# Side-chain choices in a minibinder against baseplate assembly protein

The target is baseplate assembly protein: MSKTIRVMDRVTGEWLDGIDSLRQRLADCLSFPKGSLVGRRNYGADLIALLDRNMSPSFTMDAFMIISEAIAEPDNGVSDFVLDQVGISSAGENWLELVIVGTWLPNDEETTMEGLKIGGN

The starting minibinder is: SYHIRAFFNVRAIEQGPELLRELFRSIDREAEKRKVSQEDSLKLLVEVFDFLNELISAAPEDLSEEEFKEILRKVYKFFLEEVAKVQ

Modelled complex:
């Protein structure tokens, strides 16, 4: 198994590794407005700004493109994951629920992360 | 809130991101012109993405630009057929 990335659980303070680490890192970067972090202007995604639009086919394609670009961005810290498919399973006035499918590189494991909520706070 | 299941294979984005944007904006404009309800628009959205994914999955992994444009044309024609059914 290749080197893994550990992060601290934002709620419990316990160390996360593996897919749990990936899930938190992904949720964080997708929820953070791009360009807001001093010294890391590429960190984040412009996904939150999209939530003001009505749900439509073009909204959905734009969201998928933003998510794909964010996962490919090295500064977002999810380079241990290769995205294959992205889905929206539900949405509300100011939030999206995502399904993220791809490969976790350290052991070449196919990974599906469901219930990844963006927005709402 | 909405329960939807719109999925997309992201490999196609590198093939033609601007072509994909134009396809979905054309779909939006046509649905608006026809005054499609929000409920029907979400149903059509799911069907369109399902069809697109089916075509991408069946295609060779190294699509040419011409092959990709043909897939998008088929998706738009499919949308036109489906939107007519809800009117």

All structures and effects on binding described here are predicted by computer, and none is measured.

## 1. I4→A

Binder I4, in strand 1, rests against target M55 and shares a backbone hydrogen bond with target S89. What does I4→A do?

Predicted affinity is lower, so the start remains the best design so far. A4 only grazes target I88 and S89, and the hydrogen bond disappears, although binder Y2 now reaches target M55 and binder H3 meets target S90. A methyl group is probably too small to hold this strand in place.

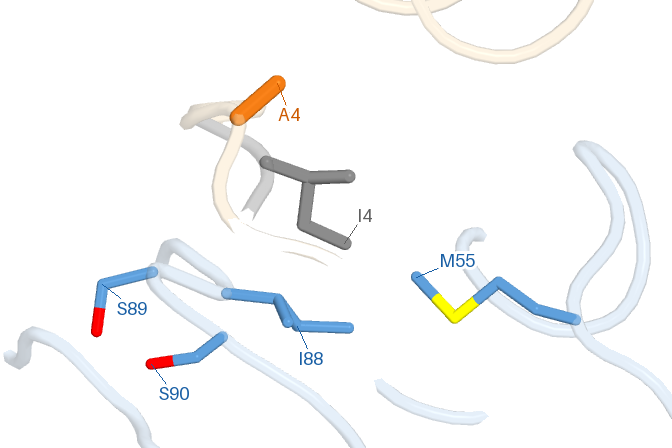
I4→A is shown near target M55, I88 and S89, with the old side chain gray, the new one orange and target residues blue. In every panel, a dashed line is a polar contact in that particular model; the text follows the consensus of the predictions, so the two can differ.

## 2. R21→F

In helix 2, binder R21 lies against target M65. How does the aromatic replacement R21→F fare?

The variant ranks far lower. Its placement on the target is too uncertain for contacts to explain why. One possibility is that this site suits a flexible, charged side chain better than a rigid ring.

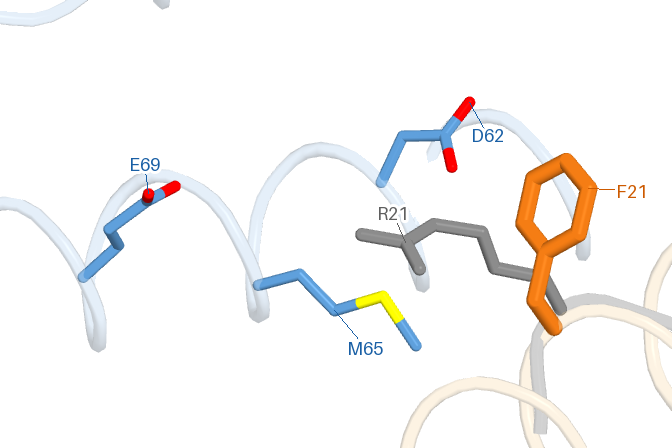
R21→F is shown with target D62, M65 and E69.

## 3. D28→G

Binder D28, in helix 2, touches target S58 and hydrogen-bonds to its backbone and to target S56. What happens when D28→G removes the side chain?

The result is a predicted loss. G28 makes neither bond and only brushes target P57, while binder L45 loses touch with target S56. The carboxylate likely anchors the binder at the start of the target helix, and glycine may also loosen helix 2.

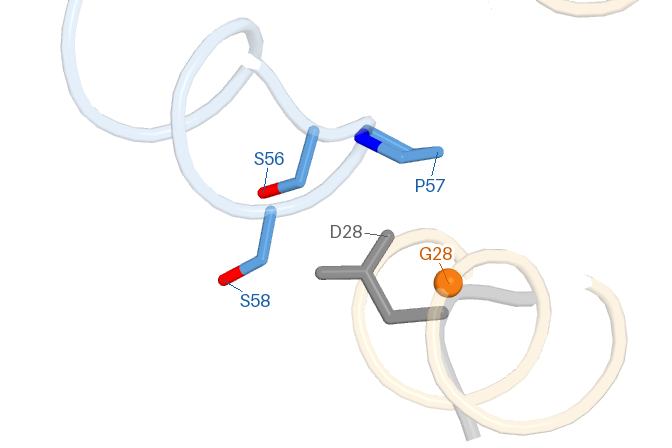
D28→G appears beside target S56, P57 and S58.

## 4. I4→V

Binder I4 contacts target M55 and pairs with the backbone of target S89. Does it matter if I4→V trims one carbon?

Predicted affinity is about the same, and isoleucine stays. V4 keeps both interactions, which suggests that valine, unlike alanine, has enough bulk to seat the strand.

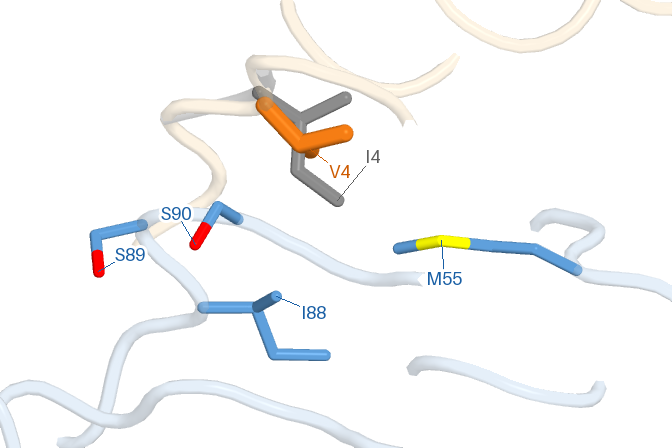
I4→V is drawn with target M55, I88, S89 and S90.

## 5. L20→N

From helix 2, binder L20 meets target M61 and M65. How does L20→N, similar in size but polar, compare?

The predicted loss is large. N20 still touches both methionines, and binder I13 even gains a contact with target F64, so contacts alone do not explain it. Burying an amide among nonpolar groups probably costs hydrogen bonds to water that nothing replaces.

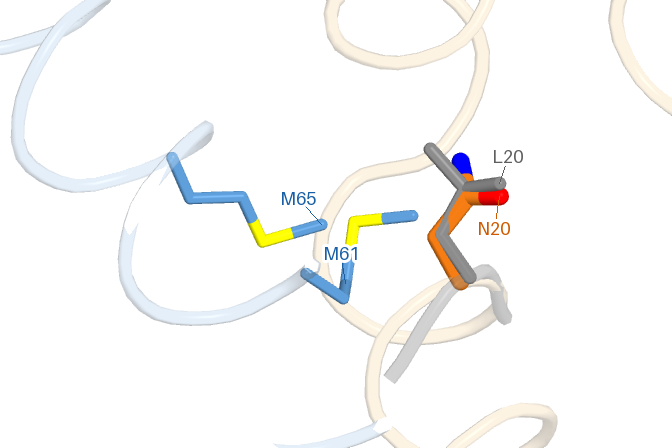
L20→N is shown with target M61 and M65.

## 6. F8→I

Binder F8, in strand 2, sits against target M61 and F64 and forms a backbone hydrogen bond with target V86. What comes of exchanging its ring for a branched chain in F8→I?

Predicted affinity is higher, and this variant becomes the best design so far. I8 keeps all these interactions, while binder I13 now reaches target M61 and F64. The smaller residue may let its neighbor settle in, and branching at the β-carbon generally suits a strand.

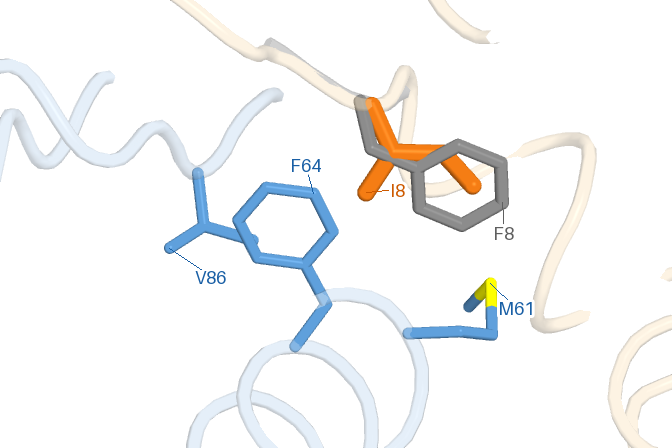
F8→I appears with target M61, F64 and V86.

## 7. S41→Y

Binder S41, in helix 3, makes only glancing contact with target P57. What does the extra bulk of S41→Y bring?

It brings a large predicted loss, so serine stays. Y41 does lie against target S56 and P57, and these added contacts do not account for the drop. The ring may crowd the start of the target helix or cut polar groups off from water.

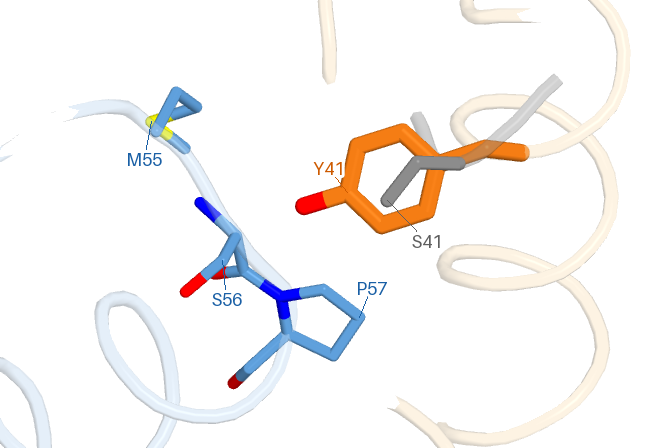
S41→Y is drawn near target M55, S56 and P57.

## 8. I8→V

Binder I8 touches target M61 and F64 and pairs with the backbone of target V86. Where does the shorter I8→V rank?

It ranks about level with the best design so far, which keeps I8. V8 retains the hydrogen bond and target F64, but neither it nor binder I13 reaches target M61. A compact, β-branched shape may matter more here than those particular contacts.

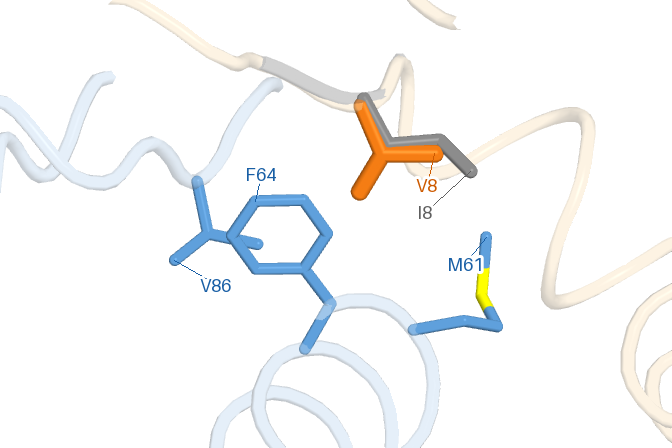
I8→V is shown beside target M61, F64 and V86.

## 9. A84→K

Binder A84, in helix 4, has no lasting contact with the target. Does the positive charge of A84→K make a difference?

Predicted affinity hardly moves, and the mutation is not kept. K84 makes no stable contact either, so its charge is probably too distant to matter.

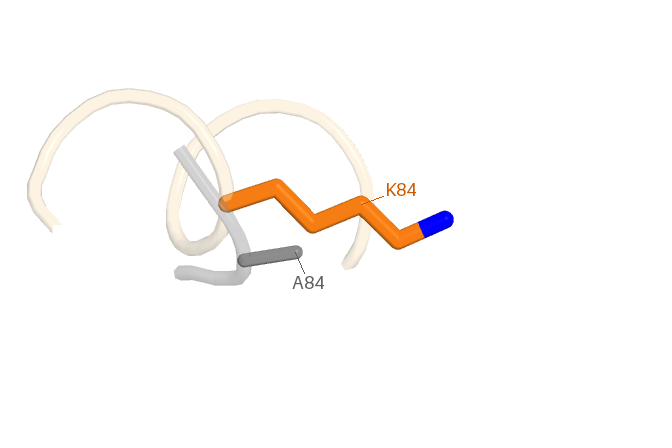
A84→K is shown with no target residue close enough to draw.

## 10. N9→D

In strand 2, binder N9 grazes target D84 and Q85. What happens when N9→D puts a negative charge there?

The ranking is essentially unchanged, and asparagine stays. D9 grazes the same residues, while binder I13 loses contact with target M61. The side chain may be exposed enough for water to screen any repulsion from target D84.

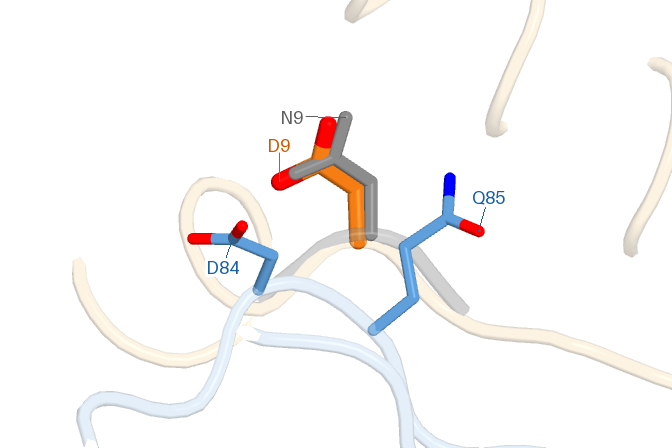
N9→D appears beside target D84 and Q85.

## 11. Y2→F

Binder Y2, in strand 1, shares a backbone hydrogen bond with target A91. What is the effect of removing its hydroxyl with Y2→F?

There is no clear predicted gain or loss, so tyrosine remains. F2 makes the same bond, which uses only main-chain atoms and presumably has no need of the hydroxyl.

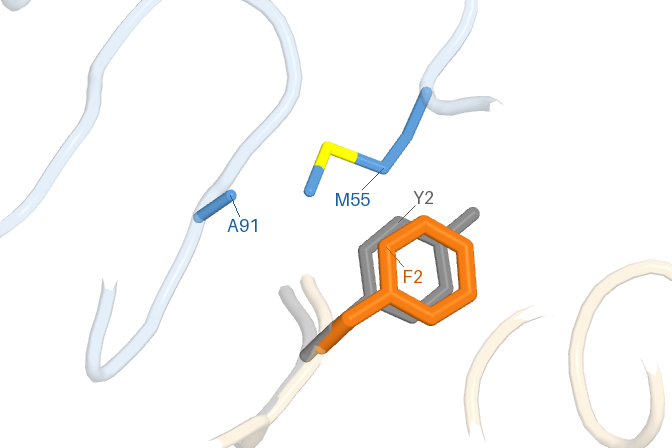
Y2→F is drawn with target M55 and A91.

## 12. E18→D

Binder E18 sits in helix 2 without persistently touching the target. How does the shorter acid of E18→D compare?

The variant ranks about the same and is set aside. D18 also stays clear of the target, and with the charge preserved, the interface likely senses little change.

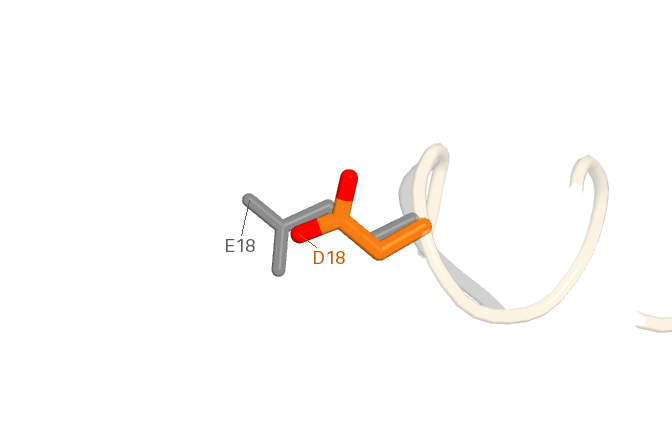
E18→D is shown without target residues, as none lies close enough.

## 13. A31→L

Further along helix 2, binder A31 also lacks a stable target contact. What does the larger side chain of A31→L do?

It gives a predicted gain and joins I8 in the best design so far. L31 reaches target P57, which binder F24 and I27 already touch. Leucine probably spans a gap that alanine cannot, extending the nonpolar cover over the proline ring.

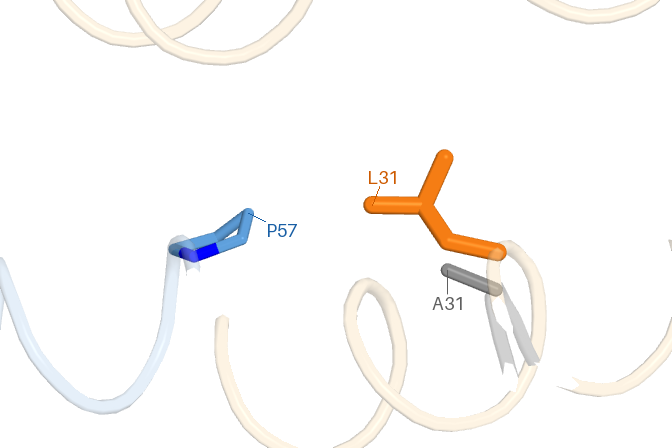
A31→L appears with target P57.

## 14. D28→L

In the best design so far, binder D28 rests on target S58 and hydrogen-bonds to both its backbone and its side chain. How does the nonpolar D28→L fare?

Predicted affinity is far lower. L28 touches target P57 and S58 but makes neither bond. Binder F24 and I27 also lose target P57, and binder I4 loses target M55. Together with the glycine variant, this suggests that the site needs hydrogen bonding, and that nonpolar bulk disturbs the surrounding fit.

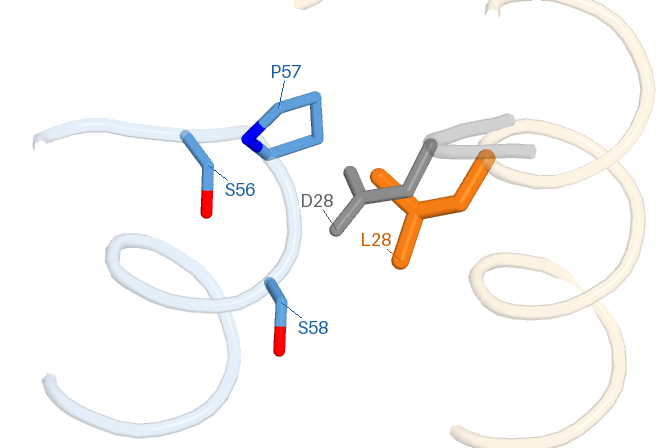
D28→L is shown with target S56, P57 and S58.

## 15. L45→R

Binder L45, in helix 3, lies against target P57 and T60. What follows when L45→R introduces a long, charged side chain?

A large predicted loss follows. No reliable bound arrangement emerges, so the new contacts are unknown. A plausible cause is the cost of burying a bulky charged group in a mostly nonpolar site.

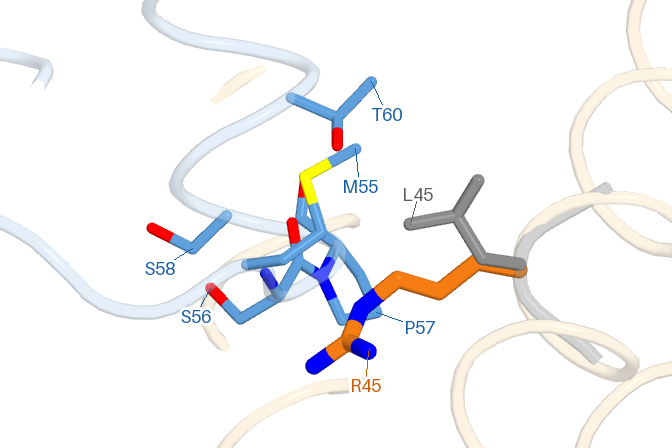
L45→R is laid onto the earlier design's pose, near target M55, S56, P57, S58 and T60.

## 16. I4→Y

Binder I4 now touches target M55 and I88, alongside its backbone bond to target S89. How does the site respond to the ring of I4→Y?

Predicted affinity stays about level, and isoleucine is retained. Y4 preserves these interactions and adds a hydrogen bond to target T60. Binder R5 also meets target S89, and the backbone of binder F24 bonds to target S58. The new polar bonds may merely replace bonds to water, leaving tyrosine, like valine, simply large enough to seat the strand.

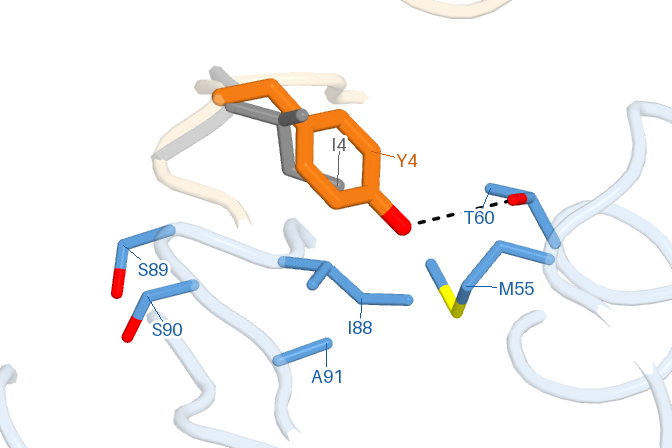
I4→Y is drawn among target residues including M55, T60, I88 and S89.

## 17. L45→M

Binder L45 contacts target P57 and T60 with a branched side chain. Where does the unbranched L45→M rank?

It ranks higher and is carried forward with I8 and L31. M45 touches the same two residues, so the contacts give no direct explanation. Flexible methionine may fit the surface more closely while avoiding the charge that arginine brings.

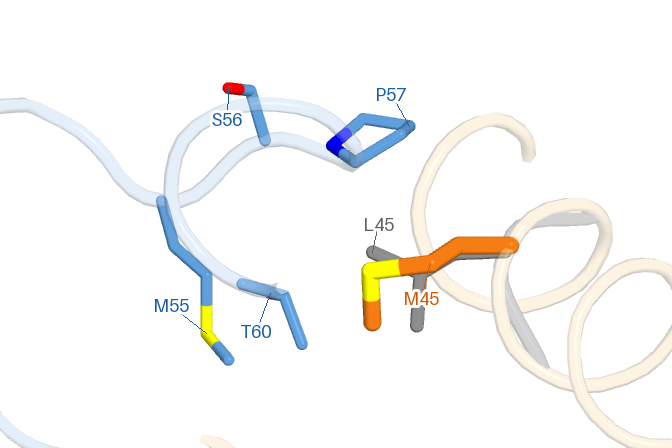
L45→M appears near target M55, S56, P57 and T60.

## 18. I13→S

Binder I13, in helix 1, touches target M61, F64 and M65. What does the small, polar replacement I13→S do?

Predicted affinity is lower. S13 keeps only target M65, and a new salt bridge between binder R21 and target E69 does not make up the difference. Serine likely leaves part of this hydrophobic patch uncovered.

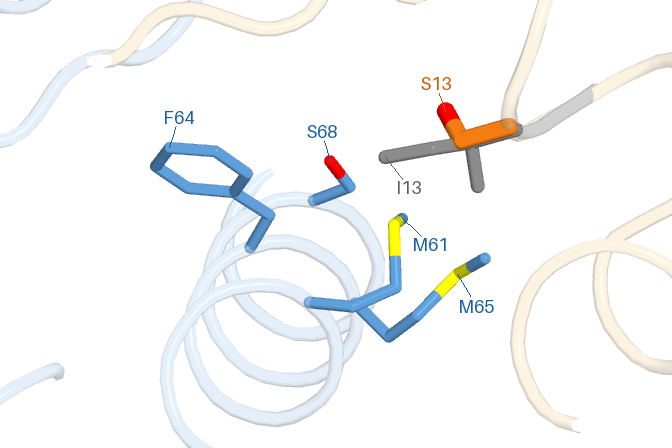
I13→S is shown with target M61, F64, M65 and S68.

## 19. R25→K

Binder R25, in helix 2, just brushes target S58. Does exchanging one positive residue for another in R25→K matter?

The ranking is about the same, and arginine stays. K25 brushes target S58 just as lightly, so the shape of the charged group probably counts for little here.

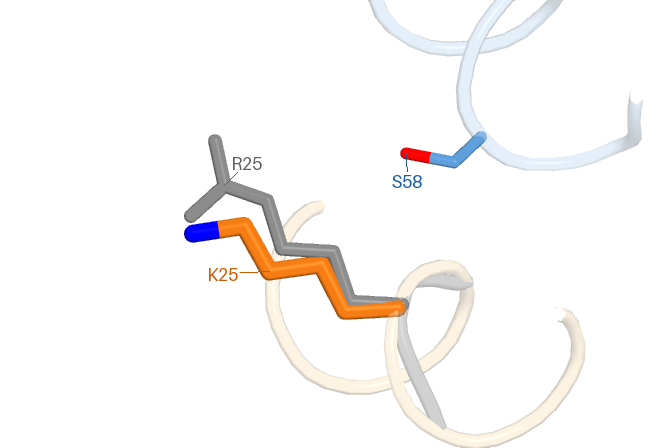
R25→K is drawn beside target S58.

## The best design overall

The best design carries F8→I + A31→L + L45→M. It ranks far higher than the start, and its interface is predicted with confidence.

Its sequence is: SYHIRAFINVRAIEQGPELLRELFRSIDRELEKRKVSQEDSLKLMVEVFDFLNELISAAPEDLSEEEFKEILRKVYKFFLEEVAKVQ

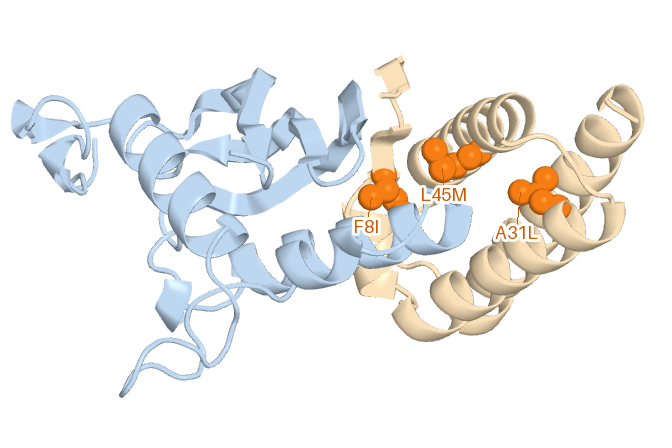
The whole final complex is shown with the target pale blue, the binder pale orange and the side chains that differ from the start as orange spheres.

## What this target wants from a binder

The predictions favor backbone pairing along the target strand, with binder positions 2, 4, 6, 8 and 10 bonding to target A91, S89, I88, V86 and D84, respectively. Binder position 4 appears to need enough bulk to reach target M55: isoleucine, valine and tyrosine rank alike, while alanine ranks lower.

They also favor nonpolar cover over target M61, F64 and M65. On the binder, this means isoleucine or valine rather than phenylalanine at 8, isoleucine at 13 and leucine at 20. Binder F24 and F49 share this patch, though no variant tests them.

Around target P57, the predictions prefer binder leucine at 31 and methionine at 45, together with an aspartate at 28 that hydrogen-bonds to the start of the target helix.

The binder changes to avoid, by these predictions, are small polar residues at 13 or 20, arginine at 45, glycine or leucine at 28, and aromatic rings at 21 or 41. The mutations tried at binder positions 2, 9, 18, 25 and 84, whose side chains have little or no target contact, leave predicted affinity about where it is.